# Minibinder variants against a DUF7344 protein

The target is a DUF7344 domain-containing protein from Haloarculaceae.

Target sequence: MDGERGRREIERVLADRRRRYLLYCLHLHSTPQPLPDIADQVTVWETSDPATERLDERLEIYLSLYHDHLPELVEAGVVTYRQTEDDVDWDGRVTPERLDSRLERRLCEELDALLDAETCTFDCDDGGDIEP

Starting binder sequence: SSEVGGFVKEILWFHRSISGGYFAFFRVVDREDASDPEVPGRIVKVFLHPKKGSDETLAQIIFHTKDGEHSYVIVDVRSEEELLRIIAEAMQ

All structures and changes in binding described here come from computational prediction, not from laboratory measurement.

## Across the binder's sheet

The first trial pairs G20Q in strand 3 with I62V in strand 5, and it scores below the starting design. Binder G20 has no lasting contact with the target, whereas I62 sits against target L59, Y62 and L63. The variant cannot be placed reliably on the target, so its new contacts are unknown. A shorter valine may fill that hydrophobic patch less well, but replacing the flexible glycine could also be responsible. The starting design remains the current lead.

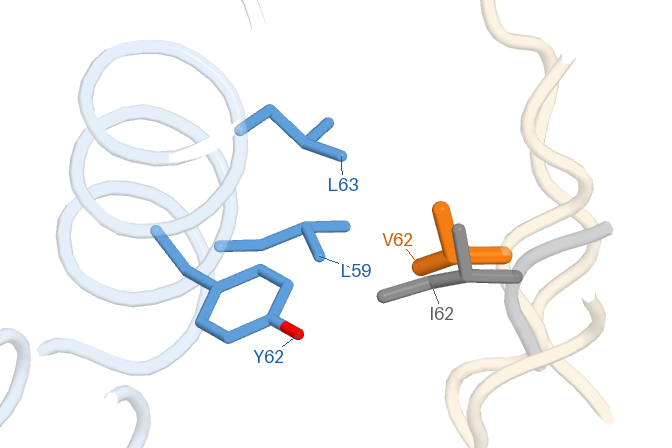
The I62V edit, with the old side chain in gray, the new one in orange, and target L59, Y62 and L63 in blue. Here and below, any dashes link polar atoms that lie close in one sampled model; the text goes by what most predictions agree on, which may be fewer bonds.

W13N, in strand 2, leaves predicted binding about the same. The tryptophan lies against target E85 and D86 and hydrogen bonds to the E85 backbone. Asparagine keeps the hydrogen bond but gives up the packing, which suggests that the large ring is dispensable. The edit is not carried forward.

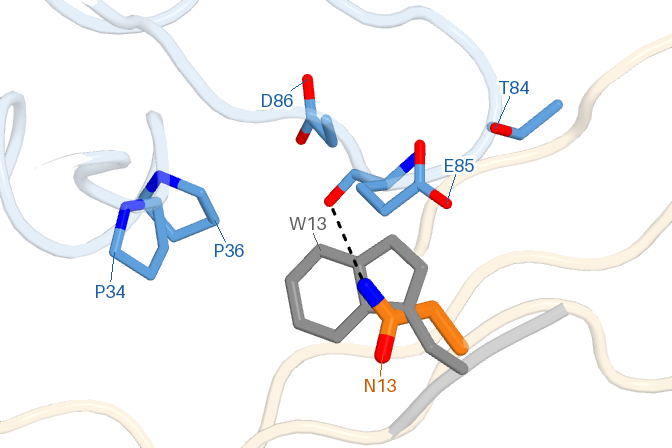
W13N with target P34, P36, T84, E85 and D86.

In strand 6, H70T scores level with the current lead and is set aside. The binder's histidine touches target L63 and H67 and hydrogen bonds to the latter. Threonine no longer reaches L63, but it still packs against H67 and hydrogen bonds to it, which may be enough to stand in for the ring.

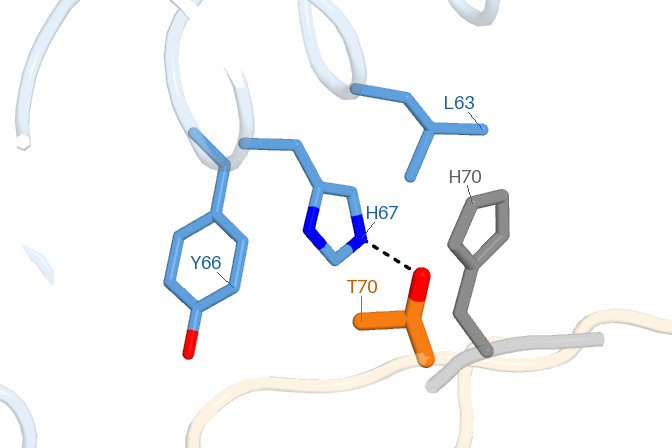
H70T beside target L63, Y66 and H67.

Combining W13R in strand 2 with Q60A in strand 5 gives a large predicted loss. In the current lead, W13 rests on target E85 and D86, while Q60 hydrogen bonds to the backbone of target L55 and touches L59. The model finds no dependable arrangement for the new complex. Alanine cannot make glutamine's side-chain hydrogen bond, which is a plausible cost, but the arginine may contribute too. Neither edit is kept.

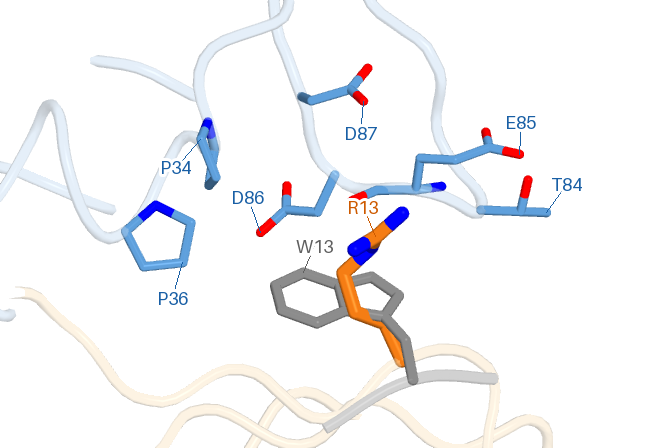
W13R with target P34, P36 and T84 through D87.

## Strands 2 and 3 and the target's charged residues

With G21D in strand 3, the binder is far more likely to bind, by the model. Glycine has no side chain and makes no consistent contact here. The aspartate lies against target R58 and forms a salt bridge with it, while binder H49 gives up its hydrogen bond to that arginine. The edit is made alone, so the gain belongs to it, probably because a carboxylate suits the positive charge better than the histidine does. This variant becomes the current lead.

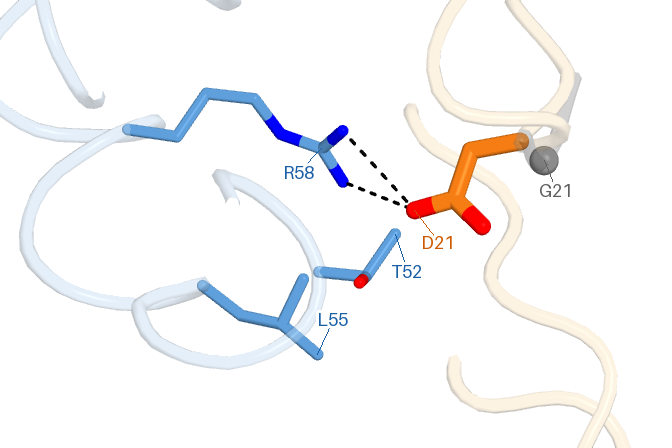
G21D with target T52, L55 and R58.

Further along strand 3, F25E makes no clear difference to predicted binding. Phenylalanine packs against T84 in a target loop, and glutamate only grazes target Q83. Several nearby contacts shift, with binder F47 reaching target L59 and binder S19 losing its hydrogen bond to target D40. The ring at position 25 appears to add little, and the current lead is unchanged.

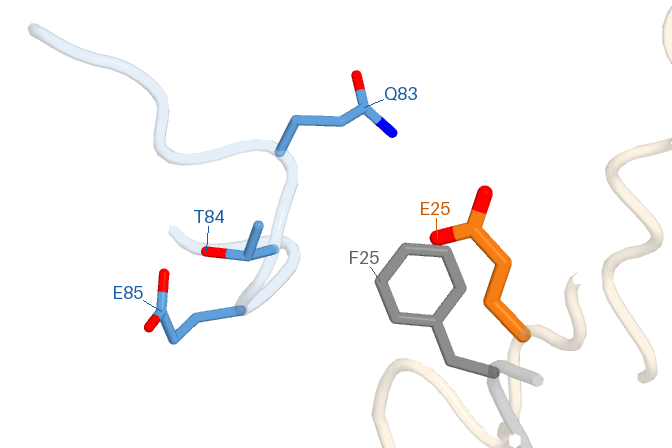
F25E next to target Q83, T84 and E85.

H15W, in strand 2, is predicted to destabilize the complex severely. Histidine fits against target P34 and D37 and hydrogen bonds to D37. Tryptophan trades all of this for contact with target P36, and binder W13 also comes away from P34. The bigger ring apparently cannot make up for the histidine's fit and polar contact, and the edit is dropped.

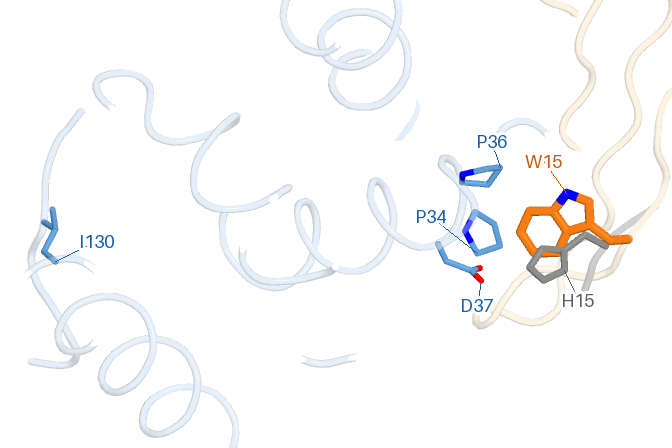
H15W with target P34, P36, D37 and I130.

## The binder's loop and strands 2, 4 and 6

The next trial joins I18L, in the loop after strand 2, with I74R in strand 6, and predicted binding is weaker. Binder I18 touches target F122, but leucine finds no regular partner. At position 74, an isoleucine that only skims target D56 and L59 becomes an arginine that forms a salt bridge with D56, while binder Y72 loses contact with target L63. The lost packing may outweigh the new charge pair, although the edits cannot be judged separately. Both are left behind.

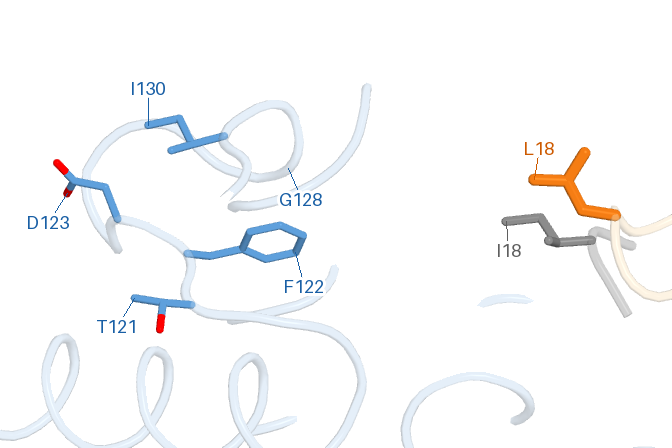
I18L with target T121, F122, D123, G128 and I130.

H15V, in strand 2, scores far below the current lead and is not kept. Where histidine engages target P34 and D37, valine holds no steady contact, and binder S17 and S19 lose their hydrogen bonds to target D40. Some new packing appears elsewhere without making up the difference. Since both a larger and a smaller replacement fare badly, the likely requirement is histidine's shape together with its hydrogen bond to D37.

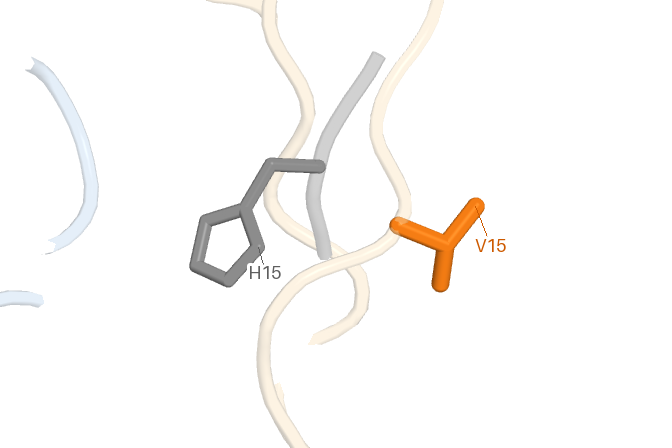
H15V, with the old binder laid onto the new pose and no target residue near enough to be drawn.

Together, H49E in strand 4 and I74H in strand 6 make binding much less likely, by the model. Binder H49 rests against target T52 and L55, which glutamate hardly reaches. Position 74 stays at the fringe of target D56 and L59 with either side chain. Packing is also lost between binder D21 and target R58, and between binder I62 and target L63. The contacts point toward H49E as the costlier edit, but no variant isolates it. The current lead stands.

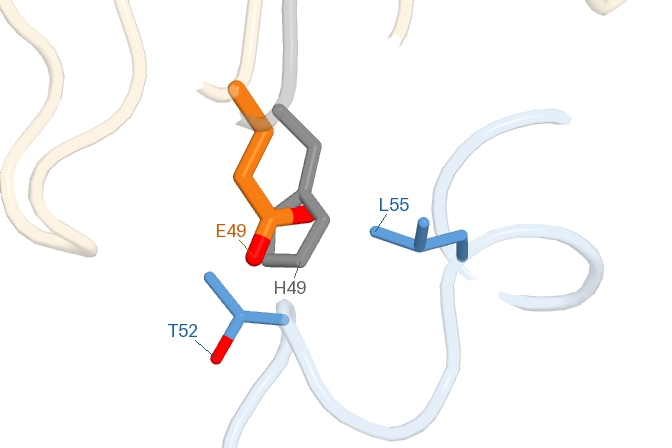
H49E beside target T52 and L55.

## Along the target's helices

S17I in strand 2, made with F25V in strand 3, brings a predicted gain. The serine hydrogen bonds to target D40, whereas isoleucine packs across P36, D37 and D40. Even an acidic stretch of helix offers carbon atoms for a nonpolar side chain to cover, especially beside a proline. Valine at position 25 loosens the contact with target T84, which binder L12 now touches. The new packing at position 17 is a plausible cause, though the pair is only tested together. Both edits enter the current lead.

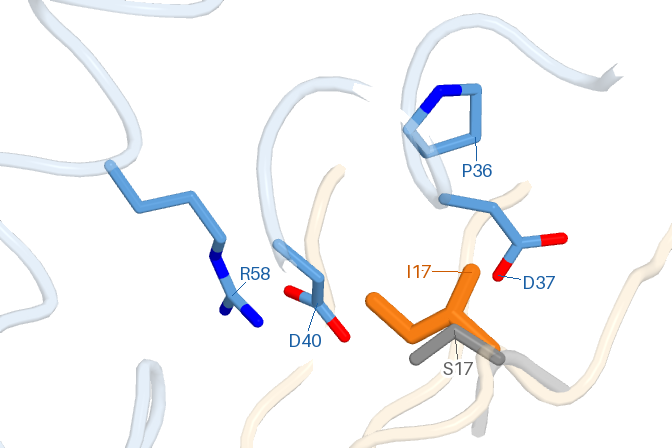
S17I with target P36, D37, D40 and R58.

After D21W in strand 3 and H64L in strand 5, predicted binding is far weaker. Tryptophan leans on target T52 and gives up the aspartate's salt bridge to R58. Nearby, binder S19 loses a hydrogen bond to that arginine and binder I17 loses contact with target D40. Leucine at position 64 meets target Y66 just as histidine does. Given the effect of G21D alone, the missing salt bridge is the likeliest explanation. Neither edit goes forward.

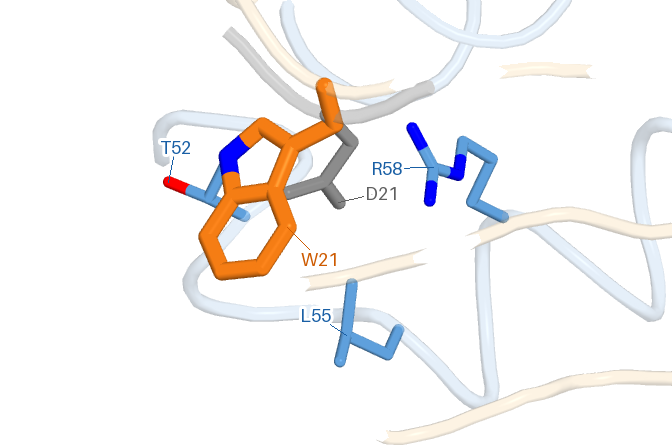
D21W with target T52, L55 and R58.

K45F in strand 4 and Y72S in strand 6 together score about the same as the current lead. The lysine hydrogen bonds to target Y62 and Y81 and forms a salt bridge with D86, while phenylalanine instead packs against Y66 and D86. Binder Y72 covers target L59 and L63, but serine merely brushes L59. New contacts from binder I43 to target Q83 and from binder H64 to target H67 may offset the losses, though the contacts do not fully explain the even result. The pair is not adopted.

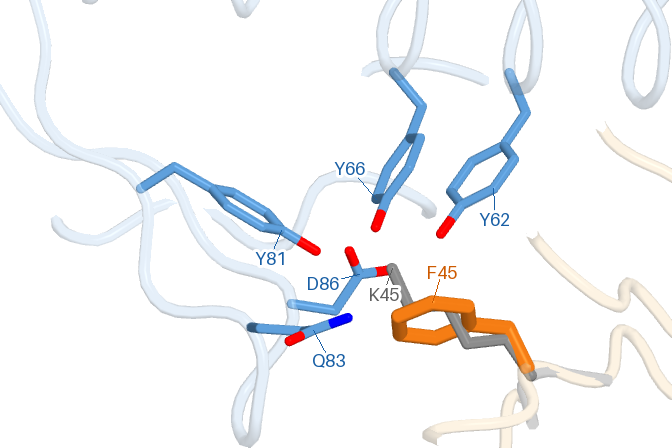
K45F among target Y62, Y66, Y81, Q83 and D86.

L12I and I17R, both in strand 2, are predicted to destabilize the complex. Position 12 touches target T84 either way. Arginine at position 17 keeps contact with target P36, hydrogen bonds to its backbone, and replaces the packing on D37 and D40 with salt bridges. However, it sits close to the like charge of target R58, and binder I18 and S19 lose their hydrogen bonds to D37 and D40. Repulsion and a disturbed loop may cost more than the salt bridges return. The current lead stays as it is.

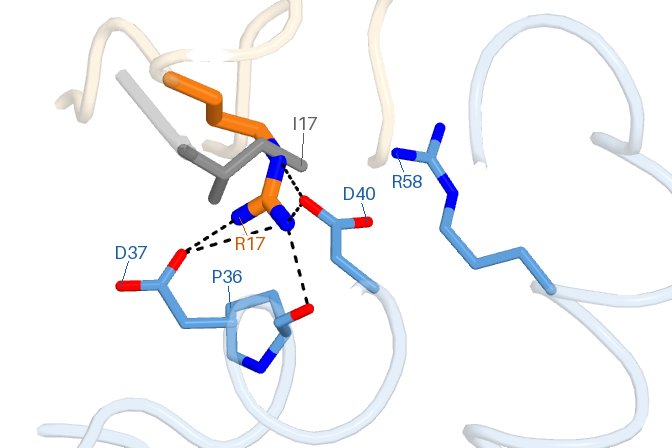
I17R with target P36, D37, D40 and R58.

I17L in strand 2 and H70L in strand 6 are predicted to stabilize the complex. Leucine at position 17 retains isoleucine's packing on target P36 and D40, though not on D37. At position 70, leucine gives up the hydrogen bond to target H67 but packs against Y66 as well as L63 and H67. Binder I74 also settles against target L59. Broader nonpolar coverage of this helix may explain the gain, but neither edit can claim it alone. The variant becomes the current lead.

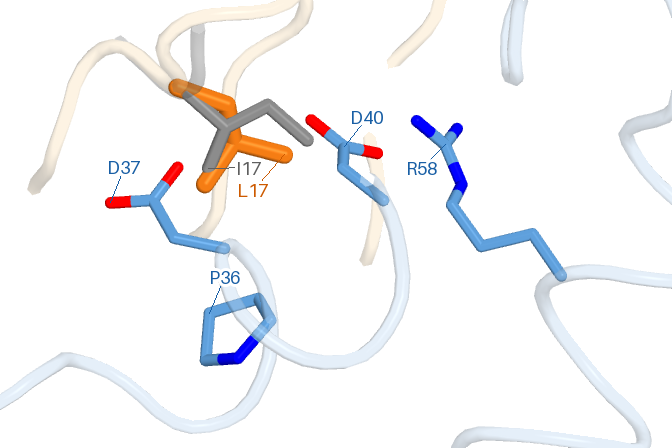
I17L with target P36, D37, D40 and R58.

L58V, in strand 5, has no appreciable effect on predicted binding. The binder's leucine scarcely reaches target L55, and valine packs against it. The closer contact seems to count for little, and the edit is not kept.

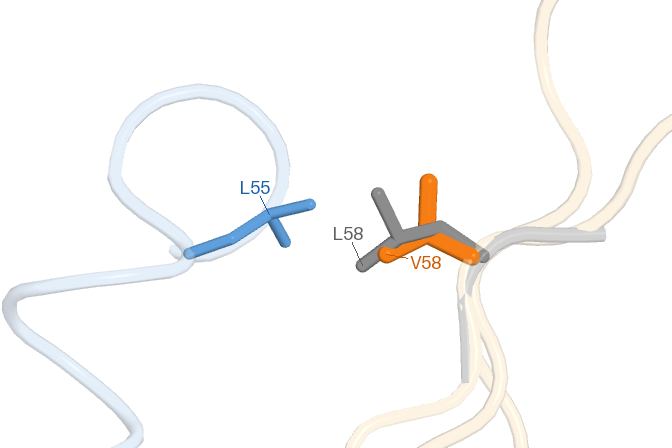
L58V beside target L55.

## The whole interface

The best design carries S17L, G21D, F25V and H70L relative to the start. It scores far above the starting design, and its interface is predicted with confidence.

Final binder sequence: SSEVGGFVKEILWFHRLISGDYFAVFRVVDREDASDPEVPGRIVKVFLHPKKGSDETLAQIIFHTKDGELSYVIVDVRSEEELLRIIAEAMQ

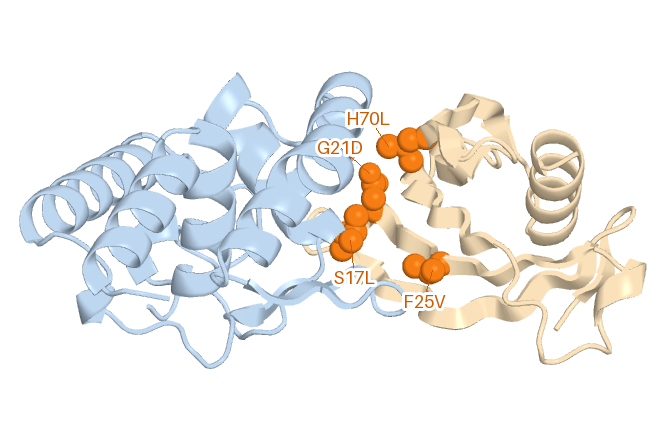
The final complex, with the target in pale blue, the binder in pale orange, and side chains that differ from the start as orange spheres.

The predictions favor a sheet that combines well-placed polar side chains with broad nonpolar packing. The clearest preferences, each supported by single edits, are aspartate at binder position 21 to pair with target R58, and histidine at position 15 to fit against target P34 and hydrogen bond to D37. Paired edits suggest leucine or isoleucine at position 17, over target P36 and D40, with binder I18 and S19 free to hydrogen bond to target D37 and D40.

Along the target helix from L55 to H67, the modelled interface rests on binder F47, H49, Q60, I62, H64, L70, Y72 and I74. The predictions lean toward leucine at position 70 and toward keeping H49, Q60 and I62, although this evidence also comes from paired edits. There is more latitude at positions 13, 25 and 58, where asparagine, glutamate and valine respectively change little, and K45F with Y72S is tolerated.

The predictions argue against tryptophan or valine at position 15 and, less directly, against tryptophan at 21, glutamate at 49 and a positive charge at 17 near target R58. An added salt bridge is no guarantee, since the variants with arginine at 17 or 74 gain charge pairs and still score below the leads they come from. Charge appears most useful where it meets an opposite charge and leaves the surrounding packing and loop hydrogen bonds intact.